Target, a tetratricopeptide repeat protein from Comamonadaceae (possibly a single domain): MDPRAQKEAQLTEALNAYAEGQFDEAIVKLTPLADAPELPLTLQIKARKFMAFSHCAAGRPRPCRQQFELALEQDPTFQLTEAEKGHPVWGREFINARNAARSKRNTRKTS

Starting binder, a 113-residue nanobody: QVQLVESGGGLVQPGRSLRLSCAASGYPISMMYMAWYRQAPGKQRELVASISIRGRAKYADSVKGRFTISRDNGKNTVYLQMNSLKPEDTAVYYCNVYGSDYWGQGTQVTVSS

Modelled complex:
Amino acid sequence: MDPRAQKEAQLTEALNAYAEGQFDEAIVKLTPLADAPELPLTLQIKARKFMAFSHCAAGRPRPCRQQFELALEQDPTFQLTEAEKGHPVWGREFINARNAARSKRNTRKTS
Amino acid sequence: QVQLVESGGGLVQPGRSLRLSCAASGYPISMMYMAWYRQAPGKQRELVASISIRGRAKYADSVKGRFTISRDNGKNTVYLQMNSLKPEDTAVYYCNVYGSDYWGQGTQVTVSS
């Protein structure tokens, strides 16, 4: 199996683990994918997004926000889908991550 | 923003059945890990059942084989089918988005002999 196909298969496995509520298993599988050069940026960002989702659903809001911040550093245009916006578990953490990214930009401009 | 409304509680005799409903609004339950909790007078709230996004259910030992959690994503509703009810099942039953502080108002279930 070529390296990209192997990593896409692992992404699928990680998303299944998330869907079954196996959040730590999902994070372990997603970690090597989030910056894997074999994957296009869109799939790297998807891996990082689901790491955030998994942390939040496991009751770990700080790591959840950190993954969103990393996704926004990697791609400033990163946005949650319409179906994901306002989610009661991670929606607030994404807003907080966006605000932190804006605050960092504003601080650099005014300093 | 998400709102949860429980219904279906009531007064029943031991051995009878009830079906509780949790109608969610504001966001689709298809993206949420959902749970039922209960709280008897003078006791702490306890997890009764949970259901994953894929539909995998988990149950407290005290209700296994008697209760069934299910979800209908099209109706944005979670159910708790409670069979073979016992007096010790008497409680206020709450629907919850797992991992959050979003709770319904609760529905009273009373099982009296």

The site combines helical and loop residues of the target. At one end, binder CDR2 and Tyr33 of CDR1 meet the target stretch from Asn16 to Phe23. At the other, CDR1, CDR3 and framework Val2 gather around target Ala83 to Pro88. Numbering is sequential along each chain and follows no antibody scheme.

All structures and effects on binding are computed predictions, best read as reasonable guesses, and none has been measured. Each step mutates the parent sequence, the best design up to that point, and is compared with it.

## Step 1: position 99

Gly99 to Asn, in CDR3, leaves predicted binding essentially unchanged. Glycine only grazes target Ala57 and Val89, whereas asparagine hydrogen bonds to the Ala57 backbone and rests against Gly59. Binder Tyr102 meanwhile loses target Pro88, which may cancel the gain. The parent sequence is kept.

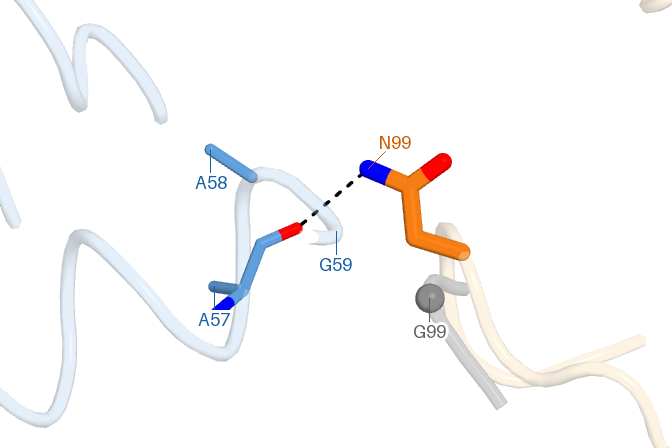
Gly99 to Asn beside target Ala57, Ala58 and Gly59, with the old side chain in gray, the new one in orange and target residues in blue. Dashes in these pictures mark polar contacts in a single prediction; a bond that most other predictions lack is treated as absent in the text.

## Step 2: position 33

Tyr33 to Phe, in CDR1, is predicted to strengthen binding greatly. Tyrosine touches target Gly21 and Phe23, and phenylalanine keeps both while adding Tyr18 and Ala19. Removing the hydroxyl probably lets the ring settle into this largely nonpolar patch without burying a polar group. The mutation enters the parent sequence.

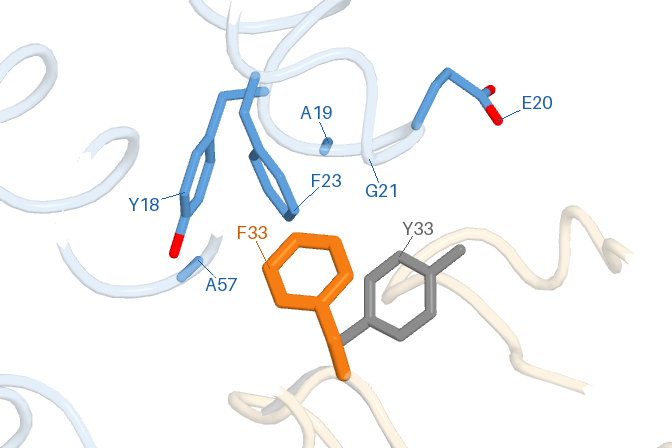
Tyr33 to Phe with target Tyr18, Ala19, Glu20, Gly21, Phe23 and Ala57.

## Step 3: positions 32 and 53

Met32 to Leu in CDR1, with Ile53 to Leu in CDR2, comes out ahead in the prediction. Leu32 adds target His87 to the existing Pro88 contact. Leu53 keeps target Tyr18 and the backbone hydrogen bond with Ala19, and now also nestles against Ala19.

Binder Met31 gains contact with target His87 and binder Ser52 hydrogen bonds to target Glu20, although binder Arg54 loses a backbone bond with target Ala19. A closer fit at both ends is plausible, but neither leucine can be credited alone. Both are carried forward.

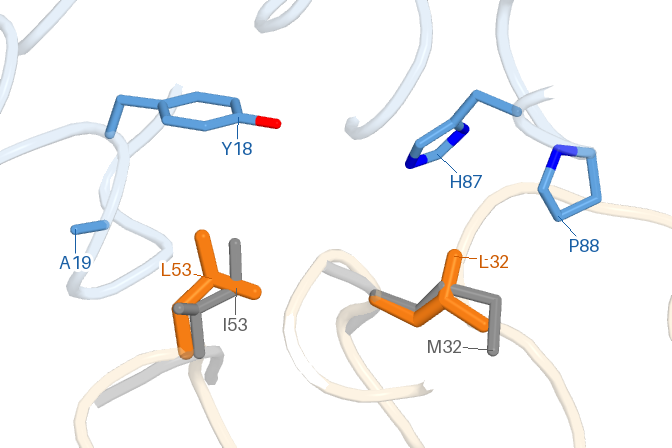
Met32 to Leu and Ile53 to Leu with target Tyr18, Ala19, His87 and Pro88.

## Step 4: positions 54 and 56

Arg54 to Lys and Arg56 to Lys, both in CDR2, have a roughly neutral predicted effect. Lys54 still hydrogen bonds to target Asn16, though with less contact there, and still touches Ala19 and Glu20. Lys56 likewise stays against target Glu20. Lysine preserves the charge and much of the reach, so arginine itself seems dispensable. The parent sequence stands.

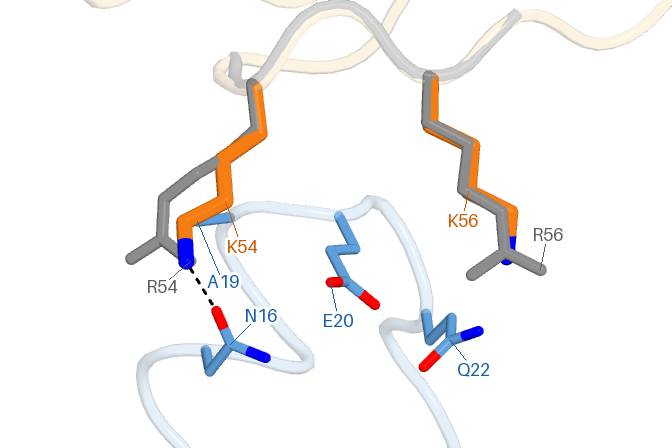
Arg54 to Lys and Arg56 to Lys near target Asn16, Ala19, Glu20 and Gln22.

## Step 5: positions 27 and 32

With Tyr27 to His and Leu32 to Gly, both in CDR1, the design is a far poorer predicted binder. In the parent sequence, Tyr27 hydrogen bonds to the target Ala83 backbone and covers Gly86, His87 and Pro88, while Leu32 also meets the last two. The variant cannot be placed reliably, so its contacts are unknown. Shrinking both side chains may remove too much support from this target loop. Neither mutation is kept.

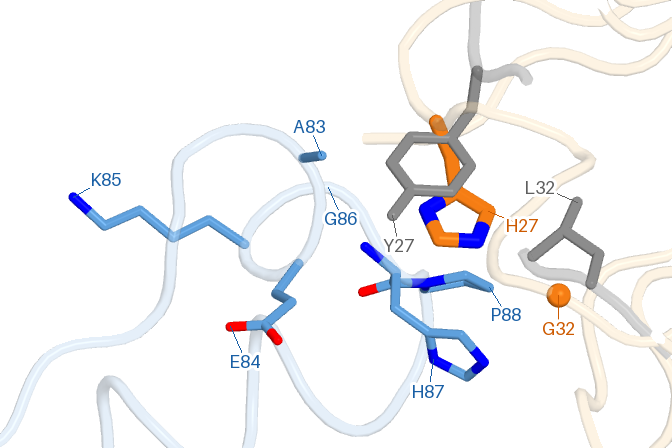
Tyr27 to His and Leu32 to Gly with target residues Ala83 through Pro88.

## Step 6: positions 27 and 100

Tyr27 to Arg, together with Ser100 to Thr in CDR3, is predicted to weaken binding sharply. Arg27 keeps target His87 and Pro88 but trades the Ala83 hydrogen bond for bonds to the Lys85 and Gly86 backbone. Thr100 leans on target Val89, which serine hardly reaches.

Binder Met31 gains target Trp90, while binder Phe33 loses target Ala57, a contact it has in the parent sequence. The new bonds may not compensate for the missing tyrosine ring, though either mutation could be responsible. Both are dropped.

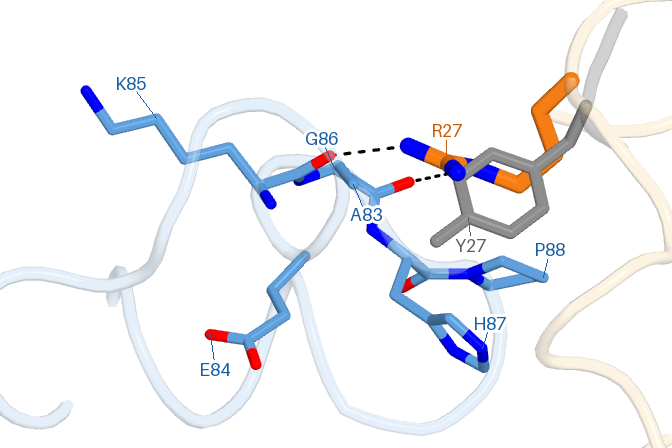
Tyr27 to Arg alongside target residues Ala83 through Pro88.

## Step 7: position 33

For Phe33 to Leu, the predicted effect is strongly negative. Phenylalanine spans target Tyr18, Ala19, Gly21, Phe23 and Ala57, of which leucine retains only Phe23. Binder Leu53 also loses target Tyr18, and binder Met31 loses contact with target Glu84 and His87. Nonpolar character alone seems insufficient without the broad ring. Phe33 stays.

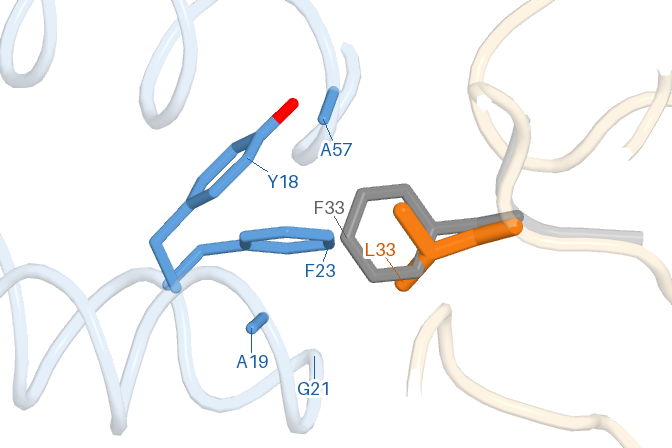
Phe33 to Leu with target Tyr18, Ala19, Gly21, Phe23 and Ala57.

## Step 8: positions 33 and 53

Phe33 to Val with Leu53 to Ile falls far behind in the prediction. The parent residues share target Tyr18 and Ala19, but no dependable binding arrangement emerges for the variant. Valine is the likelier cause, since it is smaller still than the leucine of step 7 and isoleucine occupied position 53 in earlier parent sequences. The pair is discarded.

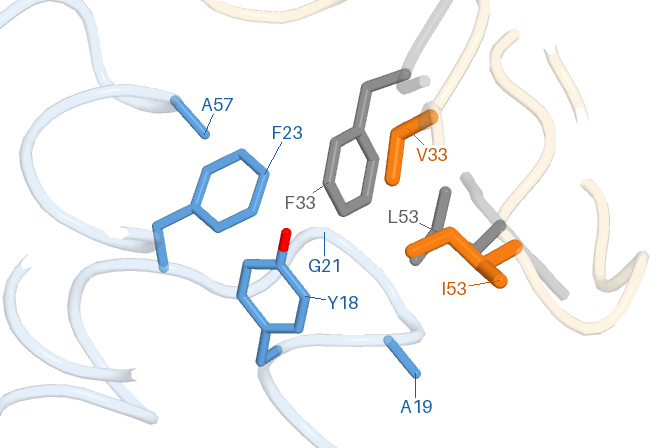
Phe33 to Val and Leu53 to Ile with target Tyr18, Ala19, Gly21, Phe23 and Ala57.

## Step 9: position 54

Arg54 to Leu makes little difference to predicted binding. Leucine gives up the hydrogen bond and contact with target Asn16 but stays against Ala19 and Glu20. Binder Ser52 also loses a hydrogen bond to the target Ala19 backbone. Neither positive charge at position 54 nor the Asn16 bond appears essential. Arg54 is retained.

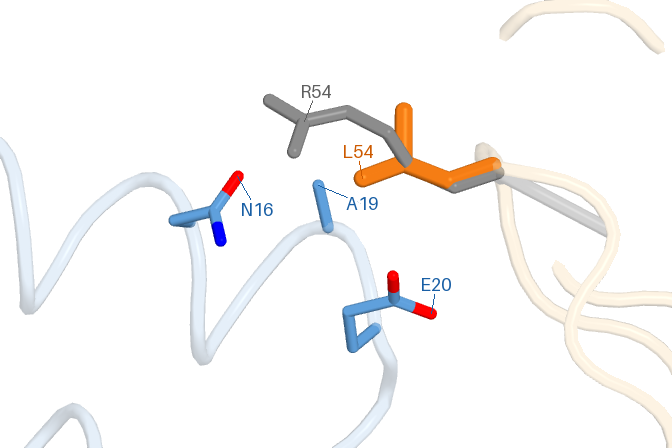
Arg54 to Leu near target Asn16, Ala19 and Glu20.

## Step 10: position 100

Ser100 to Thr on its own gives a poorer predicted binder. The added methyl group brings firmer contact with target Val89, but binder Phe33 loses target Ala57 and binder Ser52 loses its bond to target Ala19. The extra bulk may nudge the nanobody out of position. The decline is smaller than in step 6, suggesting that Arg27 carried its own cost there. Ser100 remains.

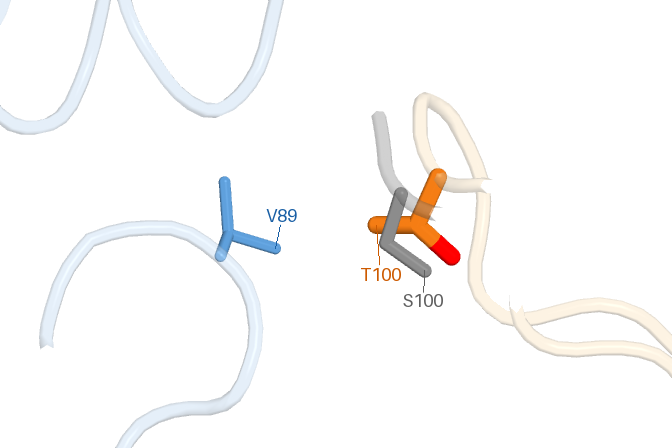
Ser100 to Thr next to target Val89.

## Step 11: position 97

Val97 to Leu, in CDR3, comes out about level in the prediction. Valine skims target Pro88 and Val89, while the longer leucine sits against Pro88, and binder Tyr102 gains a hydrogen bond to that proline's backbone. In exchange, binder Met31 loses its backbone bond and contact with target His87, and binder Ser52 its bond to target Ala19. These shifts seem to balance, and the parent sequence is unchanged.

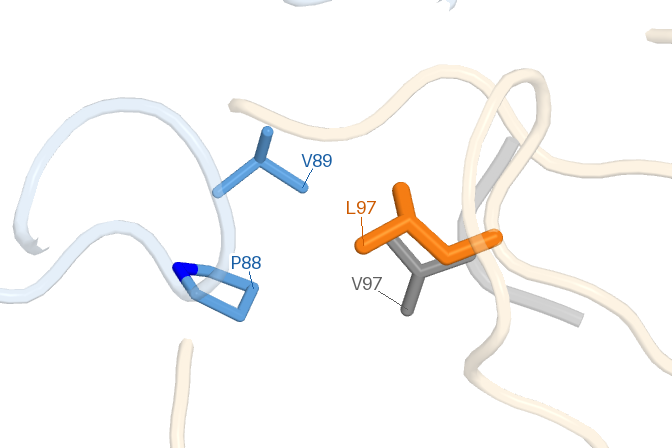
Val97 to Leu beside target Pro88 and Val89.

## Step 12: positions 27 and 56

Tyr27 to Trp with Arg56 to Trp is predicted to weaken binding. Trp27 still covers target Gly86 to Pro88 but lacks the hydrogen bond to Ala83. Trp56 keeps target Glu20 and adds Gln22. Binder Phe33 loses target Ala57 and binder Leu53 loses target Tyr18, so the bulkier rings may disturb the fit, although their effects cannot be separated. Neither is adopted.

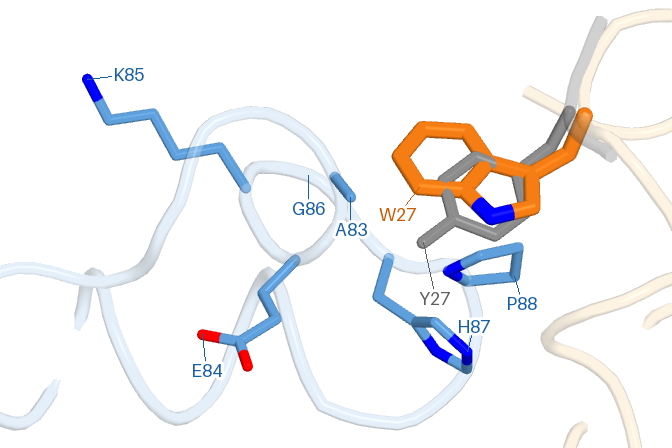
Tyr27 to Trp alongside target residues Ala83 through Pro88.

## Step 13: position 33

Phe33 to Met yields a much poorer predicted binder. Like leucine, methionine holds only target Phe23, and binder Leu53 again loses target Tyr18. Binder Arg54 regains its backbone bond with target Ala19, which does not make up the difference. A flexible chain apparently cannot fill this patch as a flat ring does. Phe33 is kept.

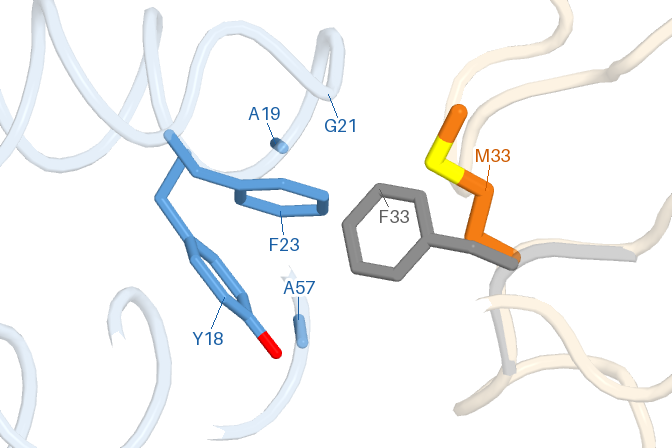
Phe33 to Met with target Tyr18, Ala19, Gly21, Phe23 and Ala57.

## Step 14: position 53

The predicted effect of Leu53 to Arg is large and negative. Arginine keeps target Tyr18 and the backbone bond with Ala19 but no longer nestles against that alanine, and binder Met31 loses contact with target His87. These modest changes hardly explain so large a decline, which may reflect the cost of placing a charge against a nonpolar surface. Leu53 stays.

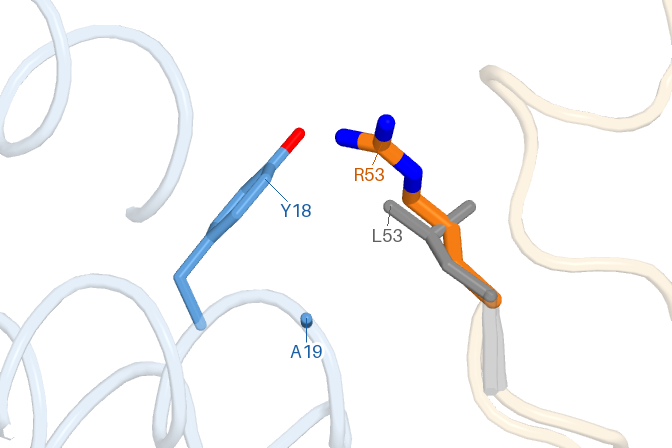
Leu53 to Arg beside target Tyr18 and Ala19.

## Step 15: positions 29 and 99

Ile29 to Leu in CDR1, combined with Gly99 to Asn, gives a better predicted binder. Neither residue at position 29 contacts the target consistently. Glycine only brushes target Cys56, Ala57 and Val89, while Asn99 again bonds to the Ala57 backbone and meets Gly59. Binder Tyr98 loses target Phe23.

Asn99 alone was neutral in step 1, so the gain could come from Leu29 reshaping CDR1, from the mutations adopted since then helping Asn99, or from both. The pair joins the parent sequence.

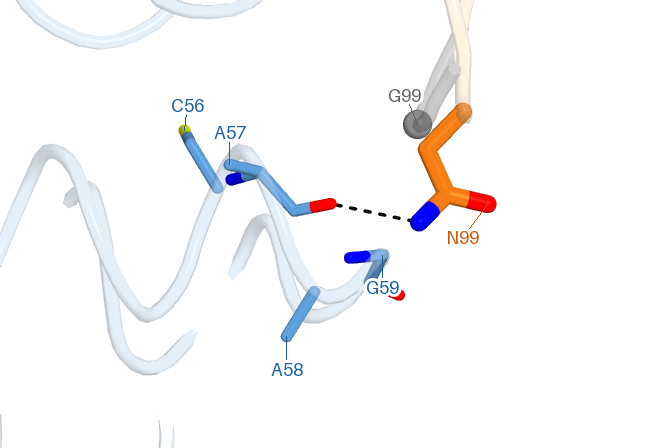
Gly99 to Asn with target Cys56, Ala57, Ala58 and Gly59.

## Step 16: position 56

Arg56 to Met is predicted neither to strengthen nor to weaken binding appreciably. In the current parent sequence, arginine forms a salt bridge with target Glu20, whereas methionine simply lies against that residue. The charge pair seems to contribute little, perhaps because water competes for it. Arg56 is left in place.

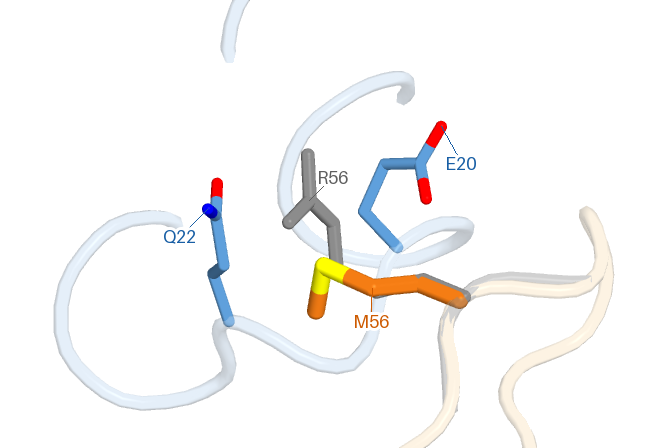
Arg56 to Met near target Glu20 and Gln22.

## Step 17: positions 53 and 54

Leu53 to Phe with Arg54 to Ile comes out far behind in the prediction. Phe53 touches target Tyr18 and Ala19 but loses the backbone bond with Ala19. Ile54 keeps target Ala19 and Glu20 without the Asn16 bond, and binder Phe33 loses target Ala57. Because that Asn16 bond was dispensable in step 9, crowding by Phe53 is a reasonable suspect, though the branched Ile54 could also strain the loop. Both are set aside.

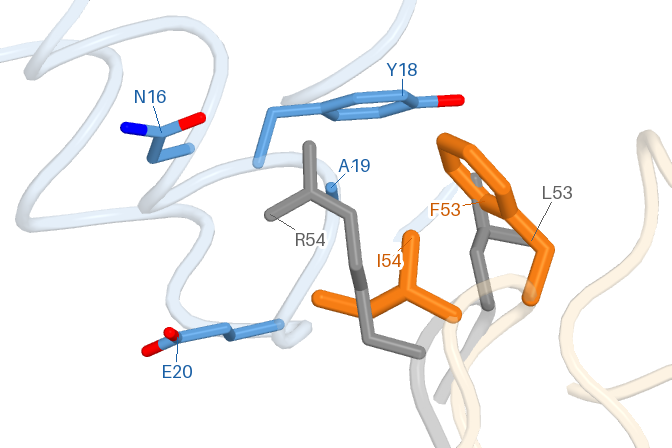
Leu53 to Phe and Arg54 to Ile with target Asn16, Tyr18, Ala19 and Glu20.

## Step 18: positions 54 and 99

Arg54 to Tyr and Asn99 to Trp together have a strongly negative predicted effect. Tyr54 stays on target Ala19 and Glu20 but forgoes the Asn16 bond. Trp99 spreads over target Ala57, Ala58 and Gly59 while losing the hydrogen bond to Ala57. Either ring may be too bulky for its place, and the contacts do not show which. The parent sequence is retained.

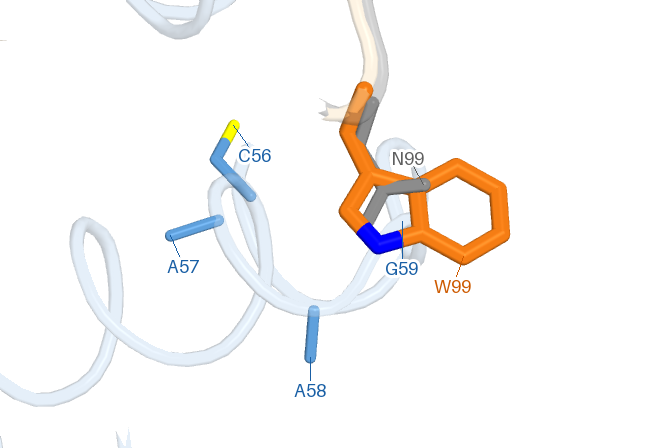
Asn99 to Trp with target Cys56, Ala57, Ala58 and Gly59.

## Step 19: positions 52 and 102

Ser52 to Lys in CDR2, with Tyr102 to Phe in CDR3, is predicted to weaken binding severely. Lys52 still touches target Glu20 but loses the hydrogen bond to the Ala19 backbone, and binder Arg54 loses target Glu20. Phe102 meets target Pro88 just as tyrosine does. Since the Ser52 bond also vanished in neutral steps, lysine's bulk is a likelier cause than that loss, although a role for Phe102 is not excluded. Neither mutation is carried forward.

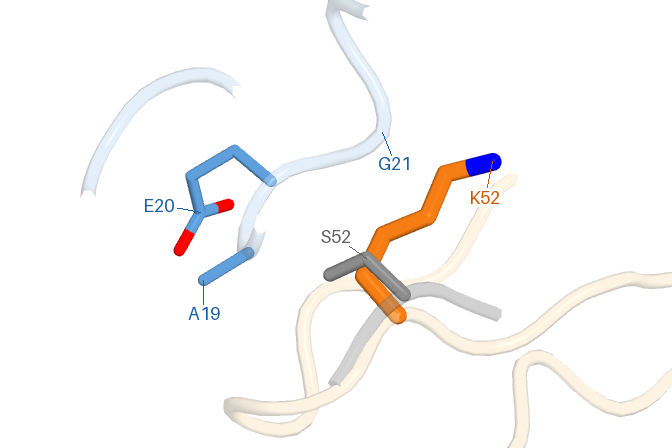
Ser52 to Lys beside target Ala19, Glu20 and Gly21.

## Final design

The best design overall is the parent sequence from step 15: QVQLVESGGGLVQPGRSLRLSCAASGYPLSMLFMAWYRQAPGKQRELVASISLRGRAKYADSVKGRFTISRDNGKNTVYLQMNSLKPEDTAVYYCNVYNSDYWGQGTQVTVSS

It carries Ile29 to Leu, Met32 to Leu, Tyr33 to Phe, Ile53 to Leu and Gly99 to Asn. It is a far better predicted binder than the starting nanobody, and its interface is modelled with confidence.

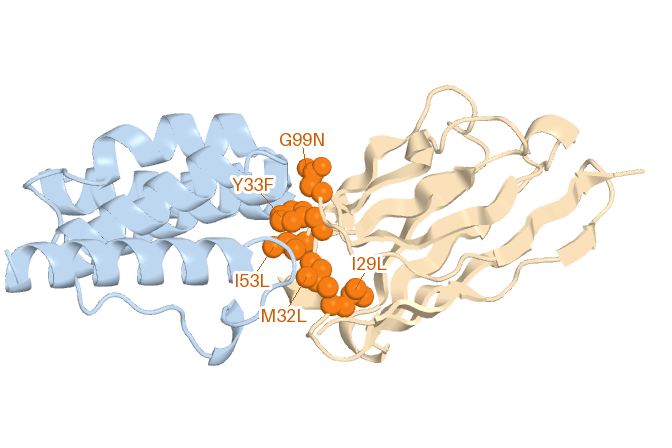
The whole final complex, with the target in pale blue, the binder in pale orange and side chains that differ from the start as orange spheres.

## What the predictions favor

The clearest preference is for phenylalanine at binder position 33, spanning target Tyr18, Ala19, Gly21, Phe23 and Ala57. Both an added hydroxyl and aliphatic replacements are strongly disfavored. Beside it, the predictions favor a medium-sized nonpolar residue such as Leu53, with its backbone bonded to target Ala19, and probably a small residue such as Ser52.

At the target loop around His87 and Pro88, the favored arrangement has binder Tyr27 reaching the target Ala83 backbone, with Met31 and Leu32 supplying nonpolar contact. In CDR3, Ser100 is preferred to threonine, position 97 accepts valine or leucine, and Asn99 bonded to target Ala57 is favored in combination with Leu29. Binder positions 54 and 56 each tolerate lysine or an unaromatic nonpolar replacement, leucine and methionine respectively, so charge pairing with target Glu20 appears secondary.

The predictions argue against arginine at binder position 53. Less certainly, because these mutations came in pairs, they also argue against replacing Tyr27, stripping the side chain from position 32, or adding bulk at positions 52, 53 and 99. Throughout, a new contact counts for little if it comes with a poorer fit of Phe33 and Leu53.